The target was protein ApaG from Portibacter, or possibly one domain of it.

Target sequence: MSRFLIPDIVVKPKARYEQMHSFPHLSKFVHSYHIKIENQSEMVVQLISRHWFIVNGFGEVREVEGVGVIGKQPVIGPGEFYEYDSWSPINTEIGKMYGSFTMLNVGENQIFEVEVPEFKLNADHIAN

Starting nanobody, numbered sequentially along the chain: EVQLVESGGGLVQAGGSLRLSCVASGITYGLLLMAWYRQPPGNERDWVATIDPFKTDYADSVKGRFTVSRDNAKNTLYLQMNSLEPEDTATYYCWDDVRGIWGQGTLVTVSS

Computed backbone of the complex, before any changes:
Amino acid sequence: MSRFLIPDIVVKPKARYEQMHSFPHLSKFVHSYHIKIENQSEMVVQLISRHWFIVNGFGEVREVEGVGVIGKQPVIGPGEFYEYDSWSPINTEIGKMYGSFTMLNVGENQIFEVEVPEFKLNADHIAN
Amino acid sequence: EVQLVESGGGLVQAGGSLRLSCVASGITYGLLLMAWYRQPPGNERDWVATIDPFKTDYADSVKGRFTVSRDNAKNTLYLQMNSLEPEDTATYYCWDDVRGIWGQGTLVTVSS
């Protein structure tokens, strides 16, 4: 097993409440989020798929799993990064999101997972 | 339950045009981030175009020829395909990136 070849990948999420796309009176709270994926390793990696857990204020969990992100499976070279924006609607004023990326170490032809730190999905009128 | 249904595919001569539609049903938040993919016969599914509330993006192979658009009142995504080439022959799929859902696909065949 090639455990010694796990690339060091850092993921930095940041969410933003999108008031102009939200309808609180209909329990529609839309967020956008920015993801920065930093390849801090000496290896070439490729993003294959993502797996999200979106948790609302009632503790209900919705899962989203799909190929790539925003239609792409970027290849990220040593010391490089990839950034993208996406969207996450929830039905409560408070929520959170976490998950993982499935990635390929291209040179070793090895699949590995990278955790995405939990981040809040709170509407603007909610302190914190 | 959210479903995506594509339509508008068919047989067209090279140089021609088609407009594909993807109707989303069961949506509560409207269309957010949507994409078109295509799968040529015997090949993998390739990304074609992406649209969200602020911007569009296209694969280099279709840039200038294809236009993605949407009508949020009808929860419908469109792909206008102009100057079609035989290499554009594929099954075209609608993708809801936010919900992780594929449509069933619509076949486009471009004859030379």

Every structure and every effect on binding described here was computed rather than measured.

The first variant changed the binder's aspartate 52 to asparagine. In CDR2, the aspartate had packed against the target's Trp87 and formed a hydrogen bond with it. Computed binding fell sharply, and the starting design remained the baseline. Asn52 kept the packing but lost the hydrogen bond. As the two side chains are almost the same size, the site probably needed the stronger acceptor that a carboxylate provides.

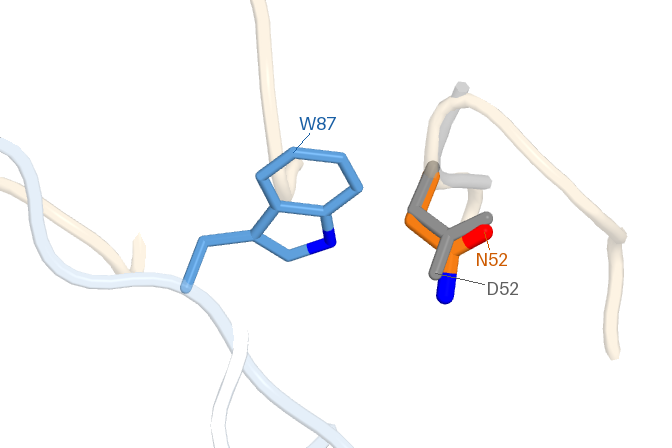
Aspartate 52 to asparagine beside target Trp87, with the old side chain in gray, the new one in orange and target residues in blue. Only one of the repeated predictions is pictured each time, with dashes for its possible hydrogen bonds; the text goes by what most predictions agree on, which may be fewer bonds.

Threonine 28 to isoleucine and tyrosine 29 to asparagine in CDR1 were combined with proline 53 to glycine in CDR2 and aspartate 97 to glutamate in CDR3. Thr28 had grazed the target's Lys28, while Tyr29 had rested on target Lys28, Pro89 and Ile90 and hydrogen-bonded to the Asn91 backbone. Pro53 had lain against target His21 and Trp87, and Asp97 had held target Arg50 through a salt bridge and a backbone hydrogen bond. The variant underperformed badly in silico. It could not be placed reliably on the target, and no single change could be blamed.

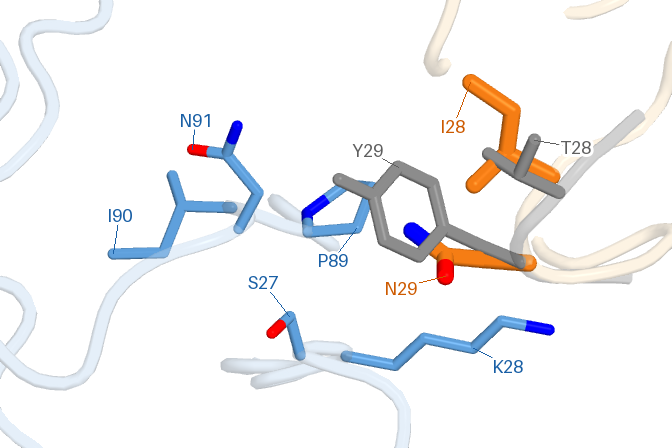
Tyrosine 29 to asparagine and threonine 28 to isoleucine, overlaid on the baseline pose near target Lys28, Pro89, Ile90 and Asn91.

Leucine 33 to isoleucine altered a CDR1 side chain that had packed on the target's Ile70, Ser86 and Trp87. Computed binding went down. Ile33 no longer reached Ile70, and the binder's Asp52 lost its hydrogen bond to Trp87. Branching closer to the backbone may have disturbed the fit around the tryptophan.

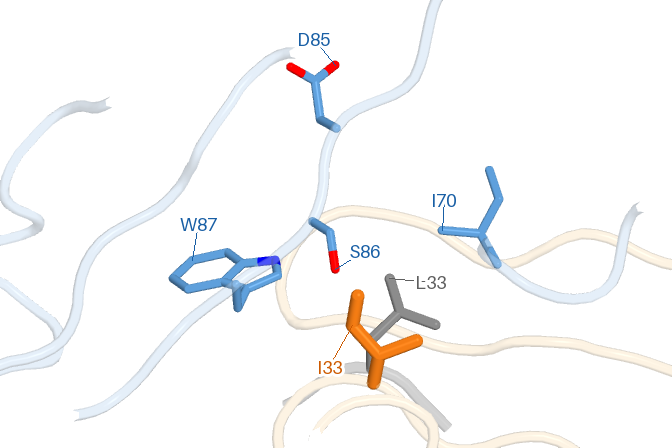
Leucine 33 to isoleucine among target Ile70, Ser86 and Trp87.

Another variant joined threonine 28 to serine, leucine 32 to valine, phenylalanine 54 to leucine and valine 98 to leucine. Thr28 had only skimmed the target's Lys28, but the others had surrounded target Trp87, with Leu32 (CDR1) also touching Val30 and Pro89, Phe54 (CDR2) touching His21, and Val98 (CDR3) touching Pro89. The result was a steep drop in computed binding, with no dependable binding geometry. Although each change was conservative, together they may have reshaped the hydrophobic surface too much.

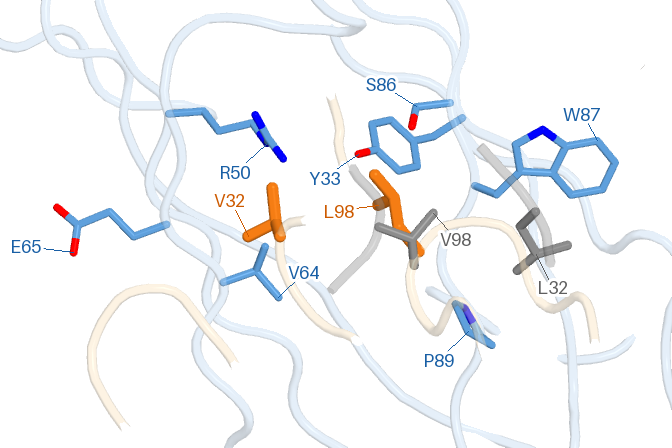
Valine 98 to leucine and leucine 32 to valine near target Trp87 and Pro89.

Aspartate 52 to asparagine was then paired with aspartate 97 to serine, replacing the acids that had engaged the target's Trp87 and Arg50, respectively. This pair greatly underperformed the baseline in silico, and its position on the target was uncertain. Asn52 had been costly alone, and a neutral serine, unable to form a salt bridge, plausibly added to the damage.

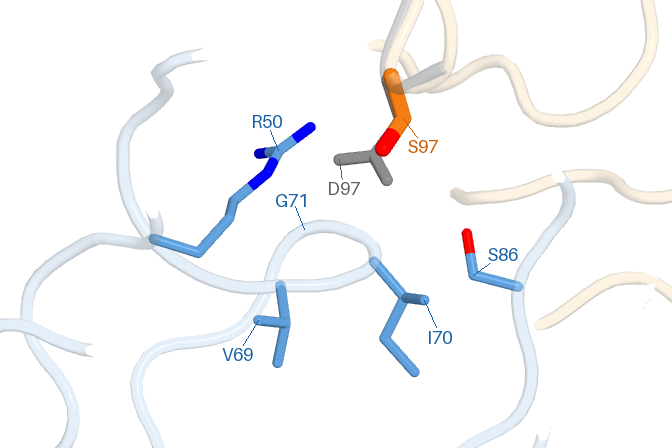
Aspartate 97 to serine, superimposed on the baseline pose near target Arg50.

Tyrosine 29 to histidine came with aspartate 57 to asparagine, arginine 99 to leucine and glycine 100 to arginine. Tyr29 had covered the target's Lys28, Pro89 and Ile90, and Asp57 in CDR2 had formed a salt bridge with target Lys72. In CDR3, Arg99 and Gly100 had brushed target Val64, the glycine also Glu65. Computed binding went down markedly, and no convincing complex emerged. A smaller ring, a missing charge or crowding in CDR3 could each have contributed.

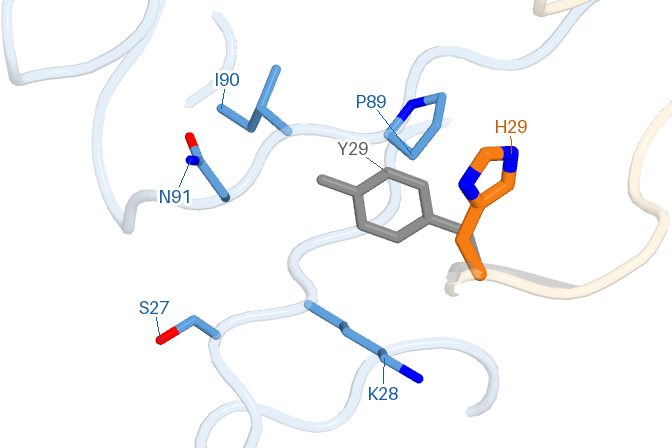
Tyrosine 29 to histidine, overlaid on the baseline pose beside target Lys28, Pro89, Ile90 and Asn91.

Leucine 32 to methionine was tested alone, at a position that had packed against the target's Val30, Trp87 and Pro89. The variant underperformed in silico. Met32 lost touch with Pro89, the binder's Tyr29 lost Ile90 and its bond to the Asn91 backbone, and Asp52 lost its bond to Trp87. These wider losses suggested that the compact leucine helped to seat its neighbours in a way the flexible methionine did not.

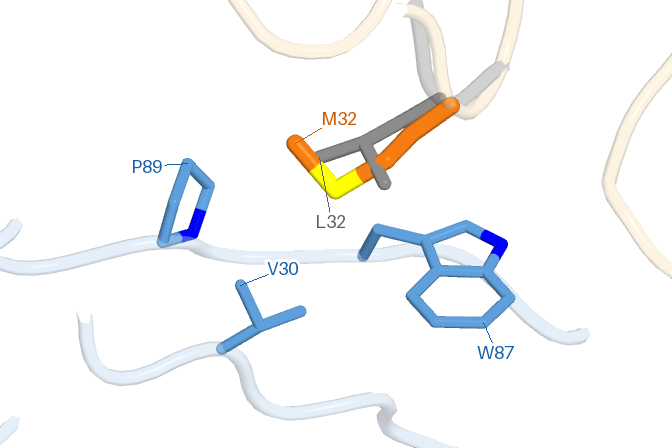
Leucine 32 to methionine against target Val30, Trp87 and Pro89.

Aspartate 97 to tryptophan put a large aromatic ring in place of the CDR3 partner of the target's Arg50. Computed binding dropped steeply, and the model could not settle on a placement. The salt bridge was no longer possible, and the added bulk may also have been hard to accommodate.

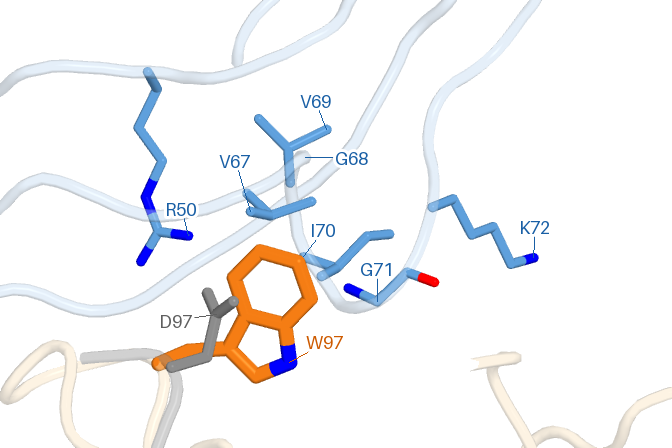
Aspartate 97 to tryptophan, superimposed on the baseline pose near target Arg50, Val69 and Ile70.

Threonine 28 to glycine, tyrosine 29 to tryptophan and leucine 33 to glutamine in CDR1 accompanied tryptophan 95 to tyrosine in CDR3. The old CDR1 residues had met the target at Lys28 (Thr28, lightly), at Lys28 and Pro89 to Asn91 (Tyr29), and at Ile70, Ser86 and Trp87 (Leu33), while Trp95 had rested on target Gly66. The variant outperformed the baseline in silico and replaced it, carrying all four changes forward. Trp29 packed on Lys28 and Pro89, Gly28 and Gln33 made only light contact, and Tyr95 gained a hydrogen bond to target Arg50. A hydroxyl suits an arginine partner, making that bond a plausible contributor, though no change was isolated.

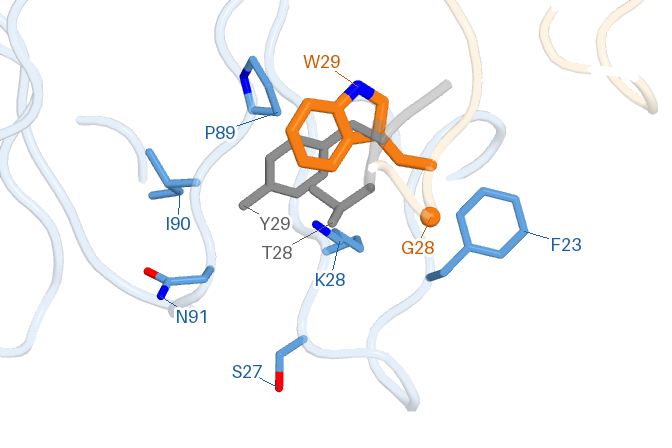
Tyrosine 29 to tryptophan and threonine 28 to glycine near target Lys28, Pro89, Ile90 and Asn91.

Proline 53 to leucine was combined with a reversion, tyrosine 95 to tryptophan. The proline had packed on the target's His21 and Trp87, and the tyrosine had bonded to target Arg50. A large fall in computed binding followed. Leu53 kept the proline's contacts, but Trp95 exchanged the Arg50 bond for packing on target Gly66, and the binder's Asp52 lost its bond to Trp87. Either the missing hydroxyl or a less rigid CDR2 could have been responsible.

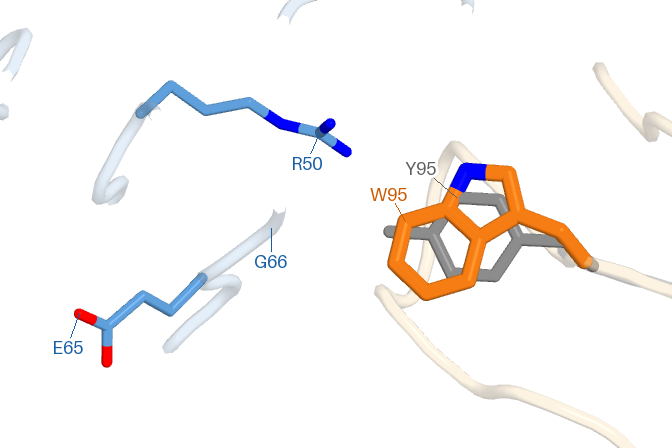
Tyrosine 95 to tryptophan beside target Arg50, Glu65 and Gly66.

Tyrosine 95 to arginine changed only the residue that had hydrogen-bonded to the target's Arg50. In silico, this variant underperformed by a wide margin and had no trustworthy placement. Setting one positive charge beside another, in place of a hydrogen-bond acceptor, was probably repulsive.

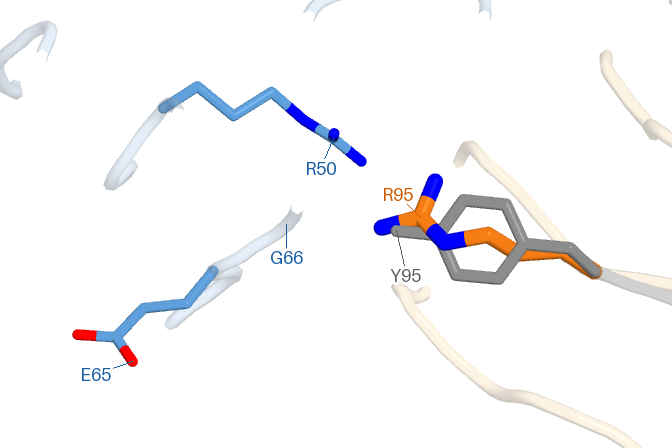
Tyrosine 95 to arginine, overlaid on the baseline pose near target Arg50, Glu65 and Gly66.

Glycine 100 to serine added a small side chain where CDR3 had just brushed the target's Val64 and Glu65. Computed binding went up, and the variant became the baseline. Ser100 formed a hydrogen bond with the Glu65 backbone. Serine was evidently small enough to fit against this target strand while supplying a polar partner for its main chain.

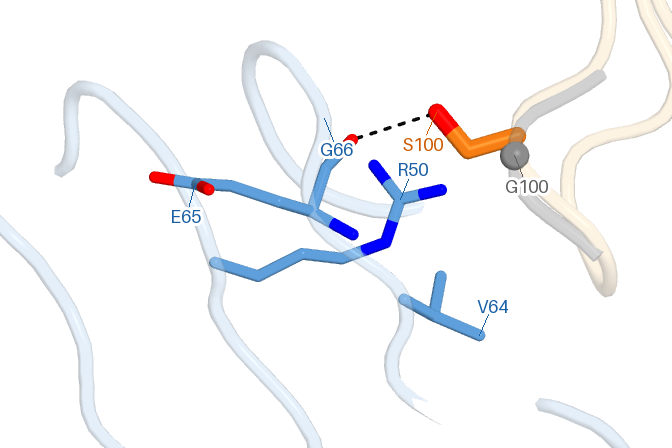
Glycine 100 to serine next to target Val64, Glu65 and Gly66.

In CDR2, threonine 50 to serine was made together with phenylalanine 54 to arginine. Thr50 had hydrogen-bonded to the backbone of the target's Ile70, and Phe54 had packed on target Trp87. The pair outperformed the baseline in silico, and both changes were kept. Ser50 only grazed Ile70, whereas Arg54 preserved the Trp87 packing and added a salt bridge to target Glu18. Arginine can lie along an aromatic ring while its tip reaches an acid, which may explain the gain, although it was not tested alone.

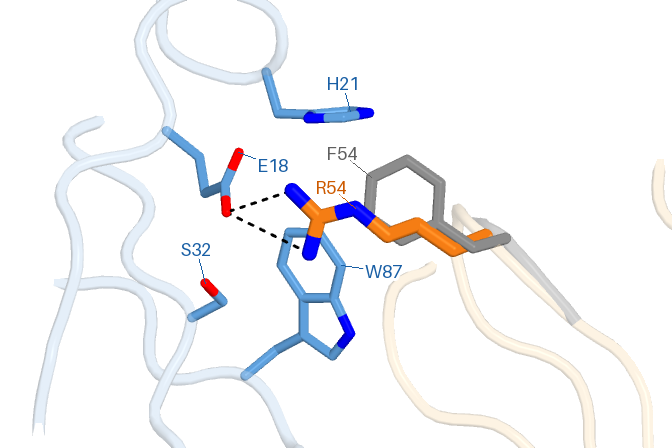
Phenylalanine 54 to arginine near target Glu18, His21 and Trp87.

Glycine 28 to threonine and tryptophan 29 to tyrosine restored two original CDR1 residues. In the current baseline, Gly28 had made a backbone hydrogen bond to the target's Lys28, and Trp29 had packed on target Lys28, Pro89, Ile90 and Asn91. Computed binding was essentially unchanged, so the baseline stood. Thr28 made no lasting contact, but Tyr29 covered much the same surface and bonded to the Asn91 backbone. The two pairs appeared interchangeable, hinting that the earlier gain had come from position 33 or 95.

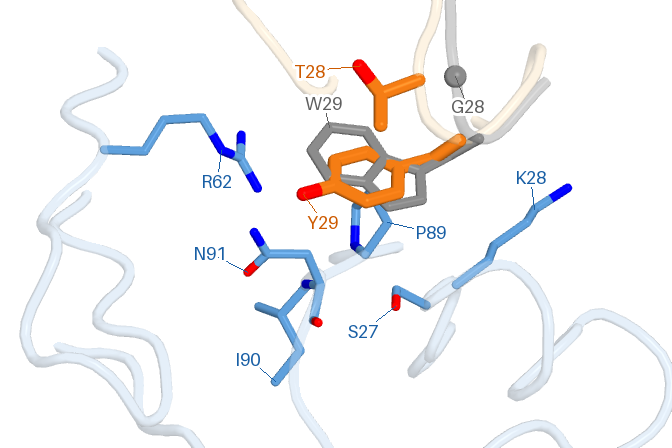
Tryptophan 29 to tyrosine and glycine 28 to threonine near target Lys28, Pro89, Ile90 and Asn91.

Serine 100 to lysine lengthened the residue that had bonded to the backbone of the target's Glu65. The variant heavily underperformed in silico, leaving its binding geometry unresolved. Despite the nearby glutamate, lysine was probably too long for the site, and its charge may have been unwelcome near target Arg50.

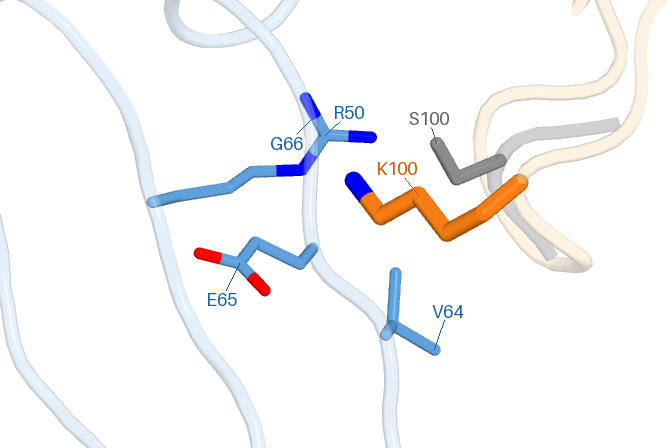
Serine 100 to lysine, superimposed on the baseline pose near target Arg50, Val64 and Glu65.

Leucine 32 to methionine returned alongside tyrosine 95 to methionine. The leucine had packed on the target's Val30, Trp87 and Pro89, and the tyrosine had bonded to target Arg50. Computed binding went down substantially. Met32 retained only Trp87, and Met95 had no stable partner on the target. Methionine had already been unfavourable at position 32, and the missing hydroxyl at 95 likely compounded the loss.

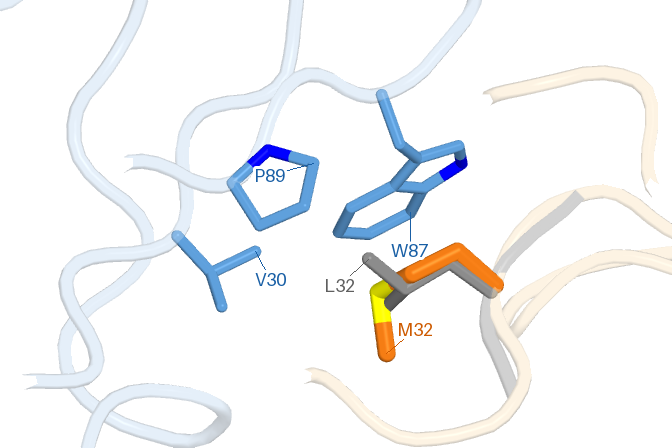
Leucine 32 to methionine beside target Val30, Trp87 and Pro89.

Changes in all three loops brought together tryptophan 29 to serine, serine 50 to glutamine, aspartate 97 to glutamine and serine 100 to tyrosine. Trp29 had covered the target's Lys28 and Pro89 to Asn91, Ser50 had skimmed target Ile70, and Asp97 and Ser100 had engaged target Arg50 and Glu65, respectively. The variant fell far below the baseline in silico and yielded no credible complex. It had lost an aromatic ring and a charge while adding bulk at position 100, and these effects could not be separated.

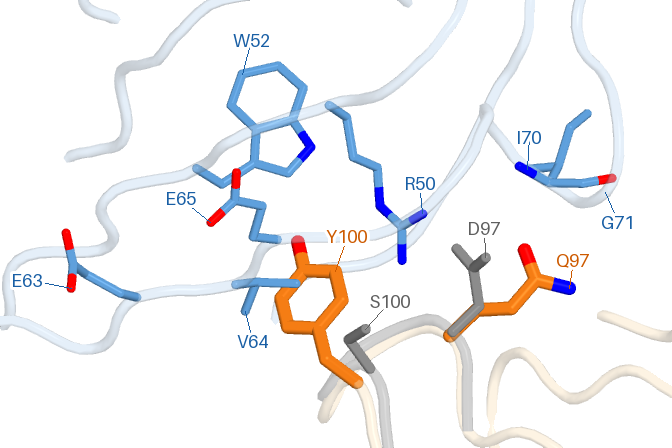
Serine 100 to tyrosine and aspartate 97 to glutamine, overlaid on the baseline pose near target Arg50, Val64 and Glu65.

Tryptophan 29 to serine was also tried with leucine 32 to tyrosine, serine 50 to tyrosine and aspartate 57 to tryptophan. Trp29 and Leu32 had shared the hydrophobic surface around the target's Pro89, Ser50 had lightly touched target Ile70, and Asp57 had paired with target Lys72. Computed binding declined sharply. Tyr32 kept the leucine's contacts, Tyr50 packed on Ile70 and Gly71 and bonded to the Gly71 backbone, and Trp57 met Ile70. However, Ser29 touched only Pro89, the salt bridge disappeared, and the binder's framework Trp47 lost contact with Lys72. The new aromatic contacts apparently could not offset these losses.

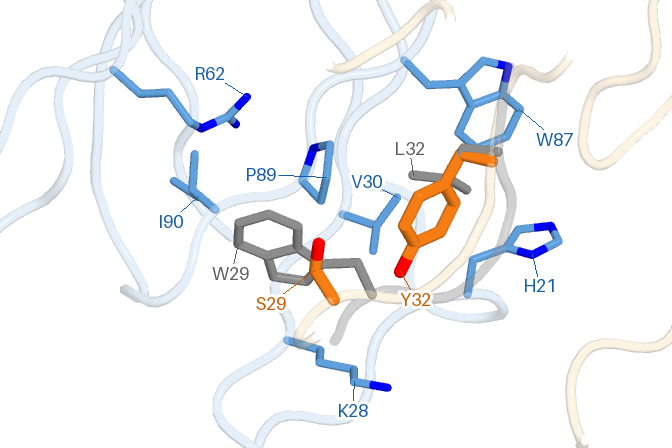
Leucine 32 to tyrosine and tryptophan 29 to serine near target Lys28, Val30, Trp87 and Pro89.

Proline 53 to alanine was paired with serine 100 to histidine. The proline had rested on the target's His21 and Trp87, and the serine had bonded to the target's Glu65 backbone. The variant underperformed considerably in silico. Ala53 kept the proline's contacts, but His100 lost the hydrogen bond and merely grazed target Val64. Elsewhere, the binder's Trp29 lost Ile90 and Arg54 lost its packing on Trp87, suggesting that a looser CDR2 or a bulkier CDR3 had shifted the fit.

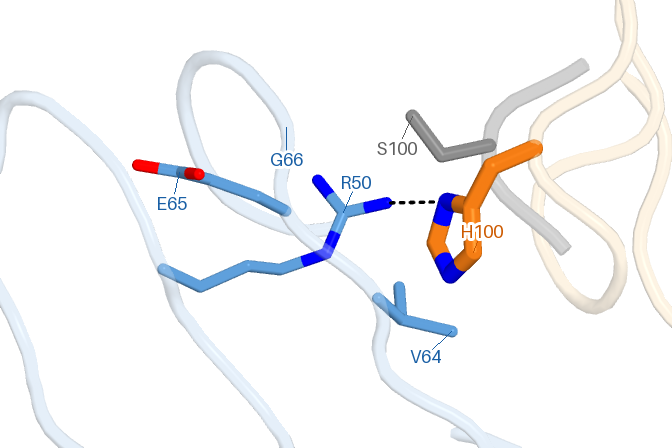
Serine 100 to histidine beside target Val64, Glu65 and Gly66.

The best design overall was the baseline carrying Gly28, Trp29, Gln33, Ser50, Arg54, Tyr95 and Ser100. It far outperformed the starting nanobody in silico, and its interface was predicted with confidence.

Final sequence: EVQLVESGGGLVQAGGSLRLSCVASGIGWGLLQMAWYRQPPGNERDWVASIDPRKTDYADSVKGRFTVSRDNAKNTLYLQMNSLEPEDTATYYCYDDVRSIWGQGTLVTVSS

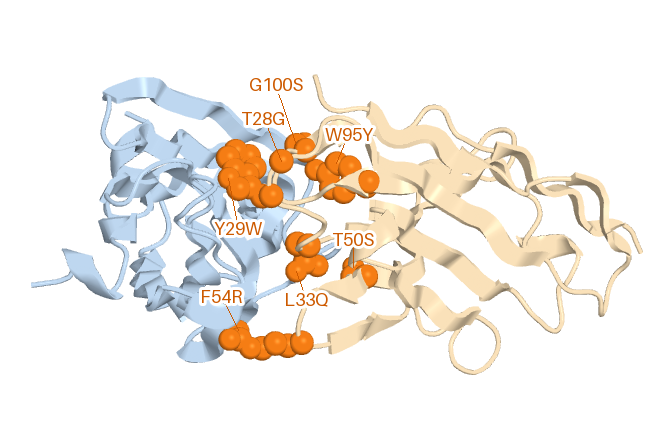
The whole final complex, with the target in pale blue, the binder in pale orange and side chains that differ from the start as orange spheres.

Overall, the predictions favoured a closely fitted hydrophobic centre ringed by complementary polar groups. Around the target's Trp87 and Pro89, they favoured the binder's Leu32, Pro53 and Val98, with Asp52 hydrogen-bonding to the tryptophan, although Pro53 and Val98 were never varied alone. Binder position 29 suited a large aromatic residue, tryptophan or tyrosine, over target Lys28, Pro89 and Ile90. At the edges, the preferred arrangement matched target Arg50 with Asp97 and Tyr95, target Lys72 with Asp57 and framework Trp47, and target Glu18 with Arg54. The target's Glu65 backbone was best served by a small hydrogen-bonding residue, serine, at position 100.

The predictions disfavoured replacing the binder's interface aspartates, placing a positive charge at position 95, or putting a large side chain at position 100. Near target Trp87, even the mild changes of leucine 32 to methionine and leucine 33 to isoleucine lowered computed binding, so shape appeared to matter there as much as hydrophobicity.